An arginine on one strand of the target lies between two helices of the starting binder, met by a tyrosine from one and by a leucine and a glutamate from the other. The target is a DUF552 domain-containing protein from a Candidatus Bathyarchaeota archaeon, and the binder is a 94-residue minibinder. All structures and changes in binding described here are computed, not measured.

Target sequence: MNEVESKRILSKLQRKYPKKDGWAIQPREGKDKKKPDYLVERRNEANALERVVVDARPLKRITDKDVTRLNTFARNMAGGRSRILGKVFAVPNGVNAEELPKGIIVLFYEPDAPIVETPQIEAVAV

Starting binder: DEEYRRNARRYLRFEAAYRRLMRRRRASLAEIQALADEAYALGDYFFTNKPPRNPRDRRRLERYLDGAQERLSEIERRLVEERRRERRRRGRRR

Here is the predicted structure of the unmutated complex.
């Protein structure tokens, strides 16, 4: 996932989970594959954590393995005085989001399309 | 399936405890927090685990998840209310 797509996903997350409502959006640092791509969290008035896990891989379709992975992220972020309020796939526009289990939210973003250049063939030079 | 059945029974015990506590005019912060902690654990279990294969059990799990989440919201409101009452009894303004 490139920086343009990351900015588009972050913008969508900021719109759904605004800072003015207490939300902090934490991109995954490093390469810990047990953590979600984004963790969205805040503290509520009862001093409990409210958390949303976000899987932002550019999937072509959402499979049962992808759902299992998202549930694993949620389990890793569960525990203590916390609520998992959401499980989110951030996927490119056009990905089929029908028939997903209850509690899964899909955020669609515009992918960064490759620039289509007129082919400049250097084959004669090779 | 066996872990699911254990947690389903745990939910029923929680629901009974919830009804008993929330009918009372007075409950300590510790009692309310313990009930909340049970609801957090149940909500985490039902929301983060693979649903049962049996459709009847899936529907029950969904009801229990909704019930745990809704009741937890009420317990949290009660916690905040009782904390405010404790502060007023002490008469402090901070």

Each trial alters the reference, meaning the best design so far, and is compared with it.

Trial 1. What happens with glutamate in place of Gln33 and phenylalanine in place of Glu76? Binder Gln33, on helix 2, rests against target Arg81. Binder Glu76, on helix 3, forms a salt bridge with target Arg83, hydrogen-bonds to target Asn44 and touches Ala46, close to the like-charged Glu50.

Result: Predicted binding is much weaker, and the binder has no reliable placement. Phenylalanine cannot replace the polar bonds of Glu76, a plausible cause, though the two changes are not separated.

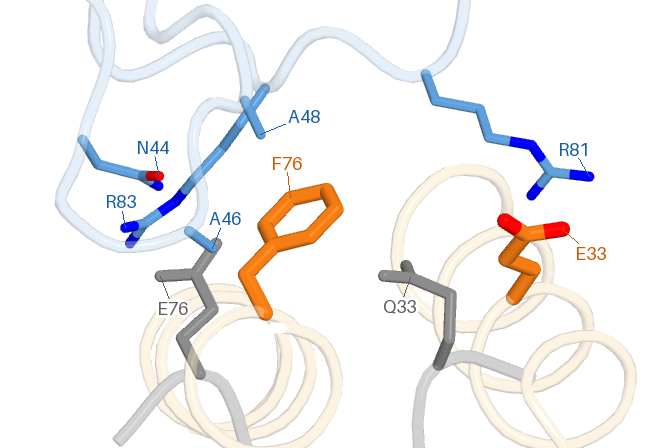
Glutamate at 33 and phenylalanine at 76 near target Asn44, Ala46, Arg81 and Arg83, with old side chains gray, new ones orange and target residues blue. Each close-up shows one of several predicted models, with close polar atoms joined by dashes; the text counts only contacts that most of the models share.

Trial 2. How does the binder fare with serine in place of Gly43 and tyrosine in place of Glu62? Gly43, on helix 2, has no lasting target contact, while Glu62, on helix 3, lies against target Lys102.

Result: The pair is predicted to be advantageous and enters the reference. Tyr62 lies against Lys102 and also hydrogen-bonds to its backbone, while Ser43 grazes target Arg83. Either change could supply the gain.

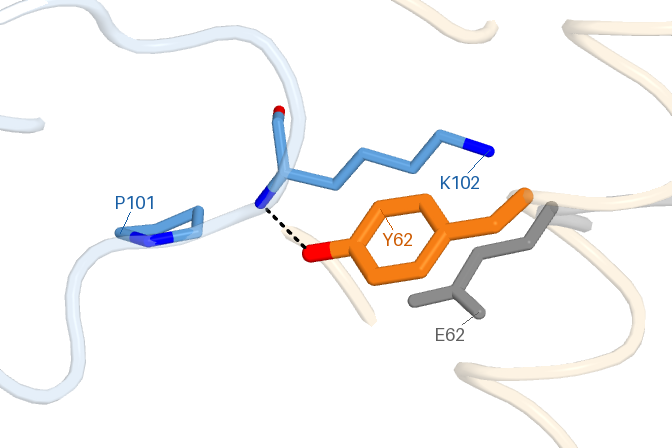
Tyrosine at 62 with target Pro101 and Lys102.

Trial 3. What follows from tyrosine in place of the binder's own Arg83? This helix 3 arginine hydrogen-bonds to the backbone of target Ala46.

Result: Predicted binding is weaker. The tyrosine finds no lasting contact, perhaps lacking arginine's flexible reach. Elsewhere, binder Asp37 loses its salt bridge to target Arg81, while binder Gln33 gains a hydrogen bond to it.

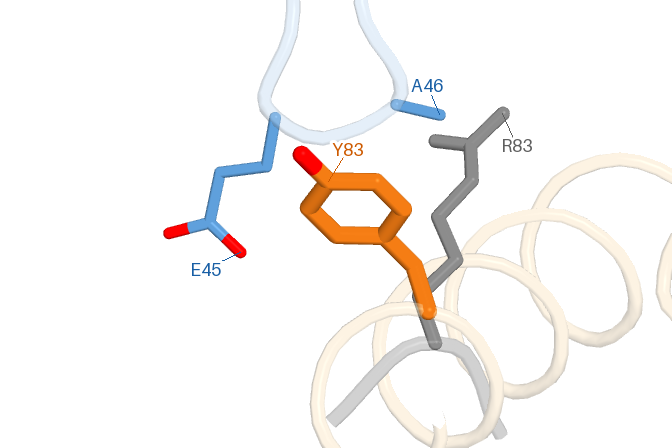
Tyrosine at binder position 83 with target Glu45 and Ala46.

Trial 4. What does asparagine in place of Glu76 do? The glutamate bonds with target Arg83 and Asn44 and touches Ala46.

Result: The change is predicted to be severely damaging, leaving no dependable arrangement of the complex. Asparagine is polar but shorter and, like phenylalanine, uncharged. The salt bridge probably outweighs any repulsion from target Glu50.

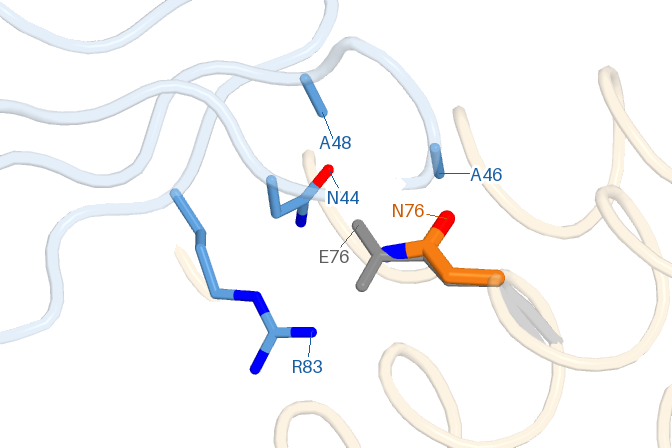
Asparagine at 76, laid onto the reference pose, with target Asn44, Ala46, Ala48 and Arg83.

Trial 5. What comes of lysine in place of Tyr62 with glycine in place of binder Arg83? The old residues hydrogen-bond to the backbones of target Lys102 and Ala46, respectively.

Result: Predicted binding is far weaker. Lys62 sets a positive charge against target Lys102, and Gly83 makes no lasting contact. Binder Asp66 and Asp37 lose their salt bridges to target Lys102 and Arg81, although Gln33 gains a hydrogen bond to the latter. Repulsion and lost anchoring may both contribute.

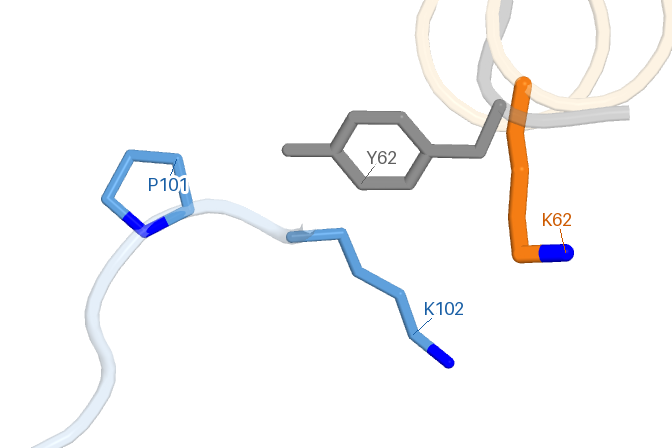
Lysine at 62 with target Pro101 and Lys102.

Trial 6. What is the effect of asparagine in place of Asp44? This helix 2 aspartate touches target Ala78 and hydrogen-bonds to the backbone at Gly79 and Ile84.

Result: Predicted binding is stronger, and the change joins the reference. Binder Asn44 still touches Ala78 and now bonds to the backbone of target Ser82 and Ile84. An amide can both donate and accept hydrogen bonds, which probably suits this backbone better than a carboxylate that only accepts.

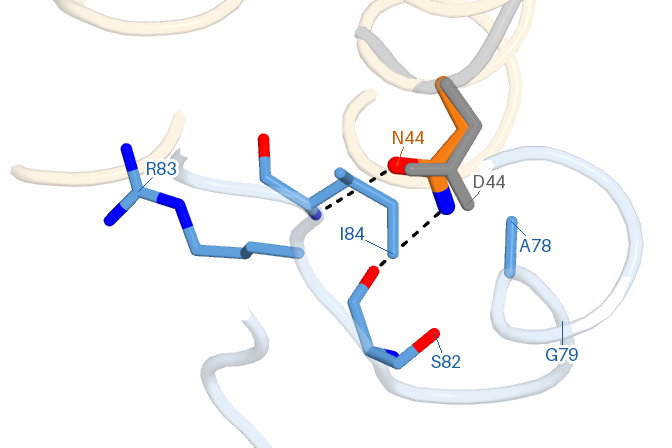
Asparagine at binder position 44 with target Ala78, Gly79, Ser82, Arg83 and Ile84.

Trial 7. What about glutamine in place of Tyr40 and arginine in place of Phe47, both on helix 2? Tyr40 covers target Ala48 and Arg81 through Arg83. Phe47 nestles against target Ile84 through Lys87 and Gly103, and its backbone hydrogen-bonds to Lys87.

Result: Together they are predicted to be highly damaging, and no credible binding position emerges. Arginine may be a poor match for a largely nonpolar patch bordered by a lysine, but this trial alone cannot assign the loss.

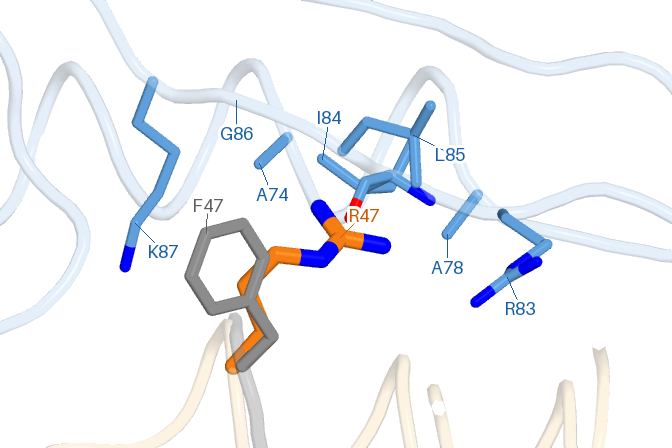
Arginine at 47, laid onto the reference pose, with target Ala74, Ala78 and Arg83 through Lys87.

Trial 8. What happens with tryptophan in place of Thr48? This helix 2 threonine sits against Ala74 and Arg75 on a target helix, its backbone hydrogen-bonded to Arg75.

Result: Predicted binding is much weaker, with the binder's position left uncertain. The bulky double ring probably cannot fit where the helices approach closely.

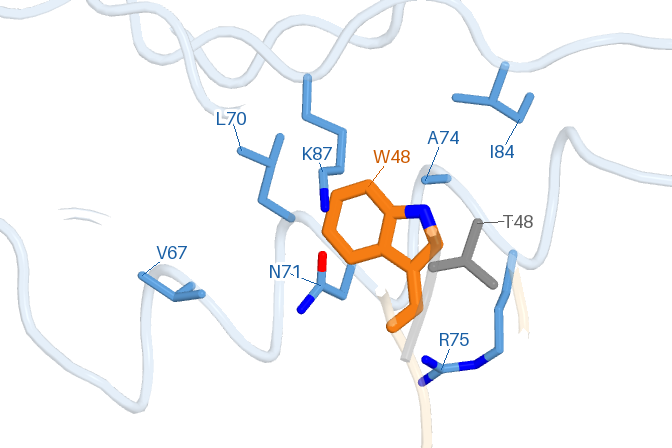
Tryptophan at 48, laid onto the reference pose, with target Asn71, Ala74, Arg75, Ile84 and Lys87.

Trial 9. How does arginine in place of Gln33 fare? The glutamine lies against Arg81 in a target loop.

Result: This is predicted to be very damaging, and the complex has no trustworthy pose. Repulsion between binder Arg33 and target Arg81 is a likely reason.

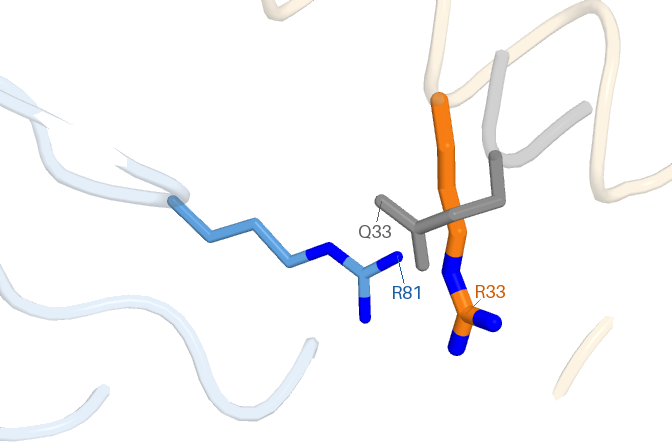
Arginine at 33, laid onto the reference pose, with target Arg81.

Trial 10. What does glutamine in place of Tyr40 do alone? The ring covers target Ala48, Arg81, Ser82 and Arg83.

Result: The change is predicted to be tolerated, but with no gain it is not kept. Gln40 leaves Ala48, retains the other packing, and hydrogen-bonds to target Arg83 and the backbone of Gly80 and Ser82. Binder Asn44 now touches target Arg83, while binder Gln69 and Ser73 lose their hydrogen bonds to it, so gains and losses may cancel. This points to Arg47 as the main problem in trial 7.

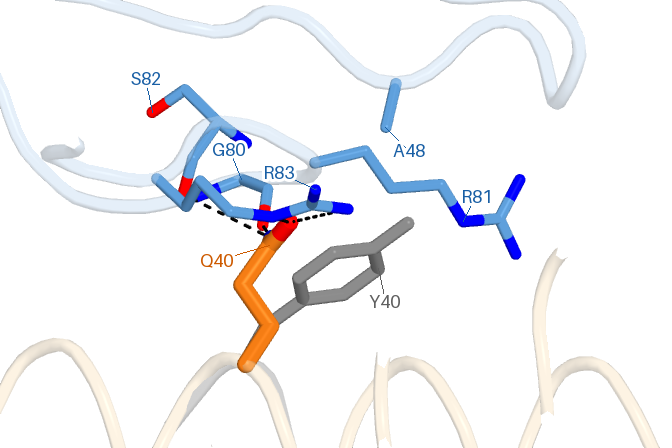
Glutamine at 40 with target Ala48 and Gly80 through Arg83.

Trial 11. What follows from arginine in place of Gln69? This helix 3 glutamine hydrogen-bonds to target Arg83 through both its side chain and its backbone.

Result: Predicted binding is stronger, so Arg69 enters the reference. It gives up those bonds for one to the backbone of target Ile84. Its long side chain may reach a carbonyl that glutamine cannot, though the contacts alone do not explain why the trade pays.

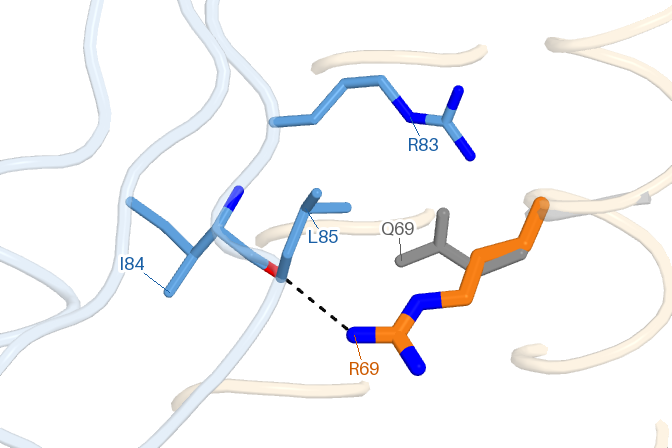
Arginine at 69 with target Arg83, Ile84 and Leu85.

Trial 12. What comes of alanine in place of Glu81? This binder glutamate, on helix 3, has no lasting target contact.

Result: Predicted binding is about the same, and the reference stands. Alanine also stays clear of the target, and it suits a helix well.

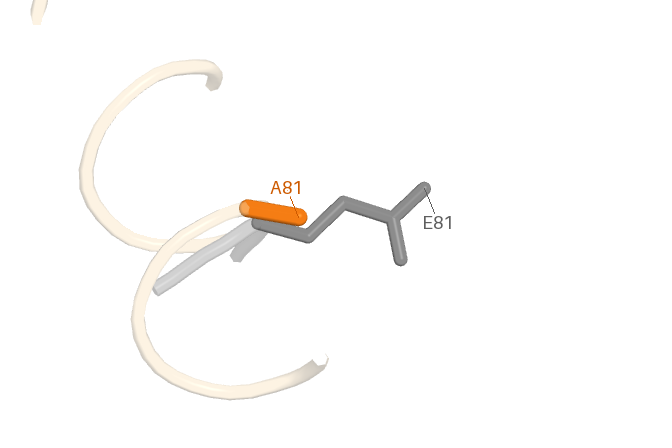
Alanine at binder position 81, with no target residue close enough to draw.

Trial 13. What about valine in place of Pro51? The proline sits in the loop between binder helices 2 and 3, without lasting target contact.

Result: The change is predicted to be severely damaging, with no reliable placement of the binder. Contacts do not explain this. Proline's rigid ring may shape the loop that positions the helices.

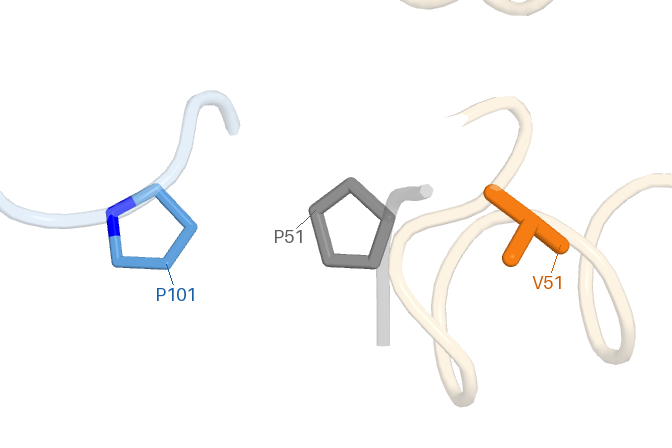
Valine at 51, laid onto the reference pose, with target Pro101.

Trial 14. What happens with leucine in place of Gln33 and glutamine in place of Glu82? Binder Gln33 touches target Arg81, while Glu82, on helix 3, has no steady partner on the target.

Result: The pair is predicted to be tolerated, and the reference stays. Leu33 still rests on Arg81, Gln82 stays out of contact, and binder Tyr40 picks up target Ser82. An uncharged side chain seems sufficient at 33.

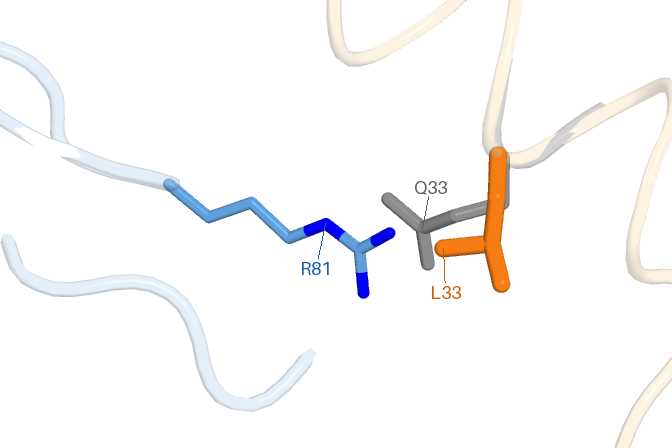
Leucine at 33 with target Arg81.

Trial 15. How do valine in place of Leu35 and proline in place of Arg93 fare? Neither old residue, on helix 2 and in the binder's tail respectively, holds a target contact.

Result: Predicted binding is essentially unchanged, and neither change is kept. Both new residues remain off the interface, which probably explains the indifference.

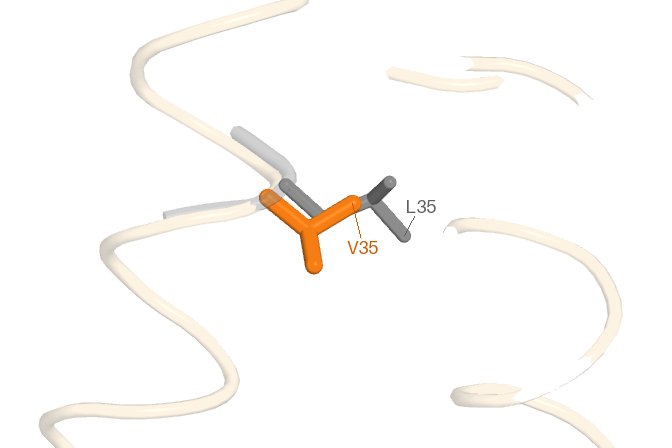
Valine at 35, with no target residue close enough to draw.

Trial 16. What is the effect of tryptophan in place of Tyr40 and tyrosine in place of Asn49? Tyr40 lies against target Ala48, Arg81 and Arg83, and Asn49, in the binder loop, brushes target Asn71 and Arg75.

Result: Predicted binding is weaker. Trp40 keeps the same partners, and Tyr49 brushes only Asn71. Binder Pro51 now touches target Pro101, and Tyr62 regains a hydrogen bond to the Lys102 backbone, which it lacks in the current reference. These contacts do not explain the loss, and either change could be responsible.

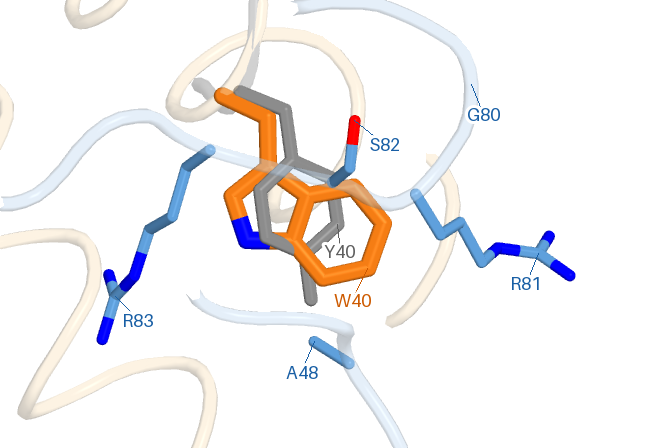
Tryptophan at 40 with target Ala48 and Gly80 through Arg83.

The best design is the reference from trial 11, carrying Ser43, Asn44, Tyr62 and Arg69. Its predicted binding is much stronger than that of the starting binder, and its interface is modelled with confidence.

Final binder: DEEYRRNARRYLRFEAAYRRLMRRRRASLAEIQALADEAYALSNYFFTNKPPRNPRDRRRLYRYLDGARERLSEIERRLVEERRRERRRRGRRR

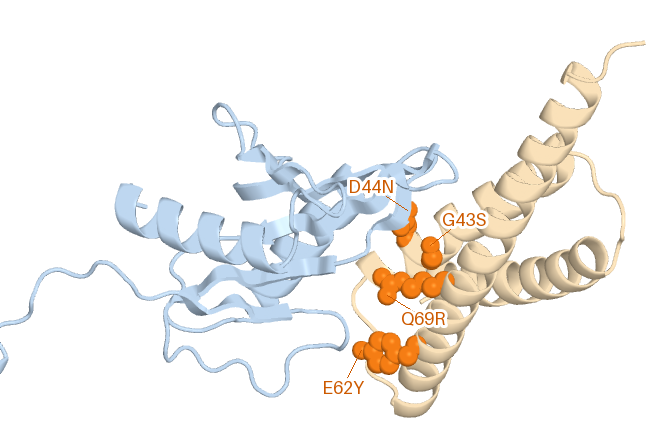
The final complex, with the target pale blue, the binder pale orange and side chains that differ from the start as orange spheres.

The predictions favor a binder that surrounds target Arg83, with glutamate at 76 for the salt bridge, supported by Leu72, Ser73 and tyrosine or glutamine at 40. They favor hydrogen-bond donors for the target's exposed backbone: asparagine at 44 for Ser82 and Ile84, arginine at 69 for Ile84, and arginine at binder position 83 for Ala46. Phenylalanine at 47 suits the patch around target Ile84 and Leu85, and a small residue such as threonine at 48 fits against the target helix. Tyrosine at 62 is favored beside target Lys102, though its gain comes only in company with Ser43. Target Arg81 is best met by Asp37 and an uncharged residue at 33.

The predictions argue against removing the charge at 76, adding bulk at 48, replacing Pro51 with valine, and placing positive charge at 33 or, less certainly, at 47 and 62. The changes tried at binder positions 35, 81, 82 and 93, away from the target, make little predicted difference.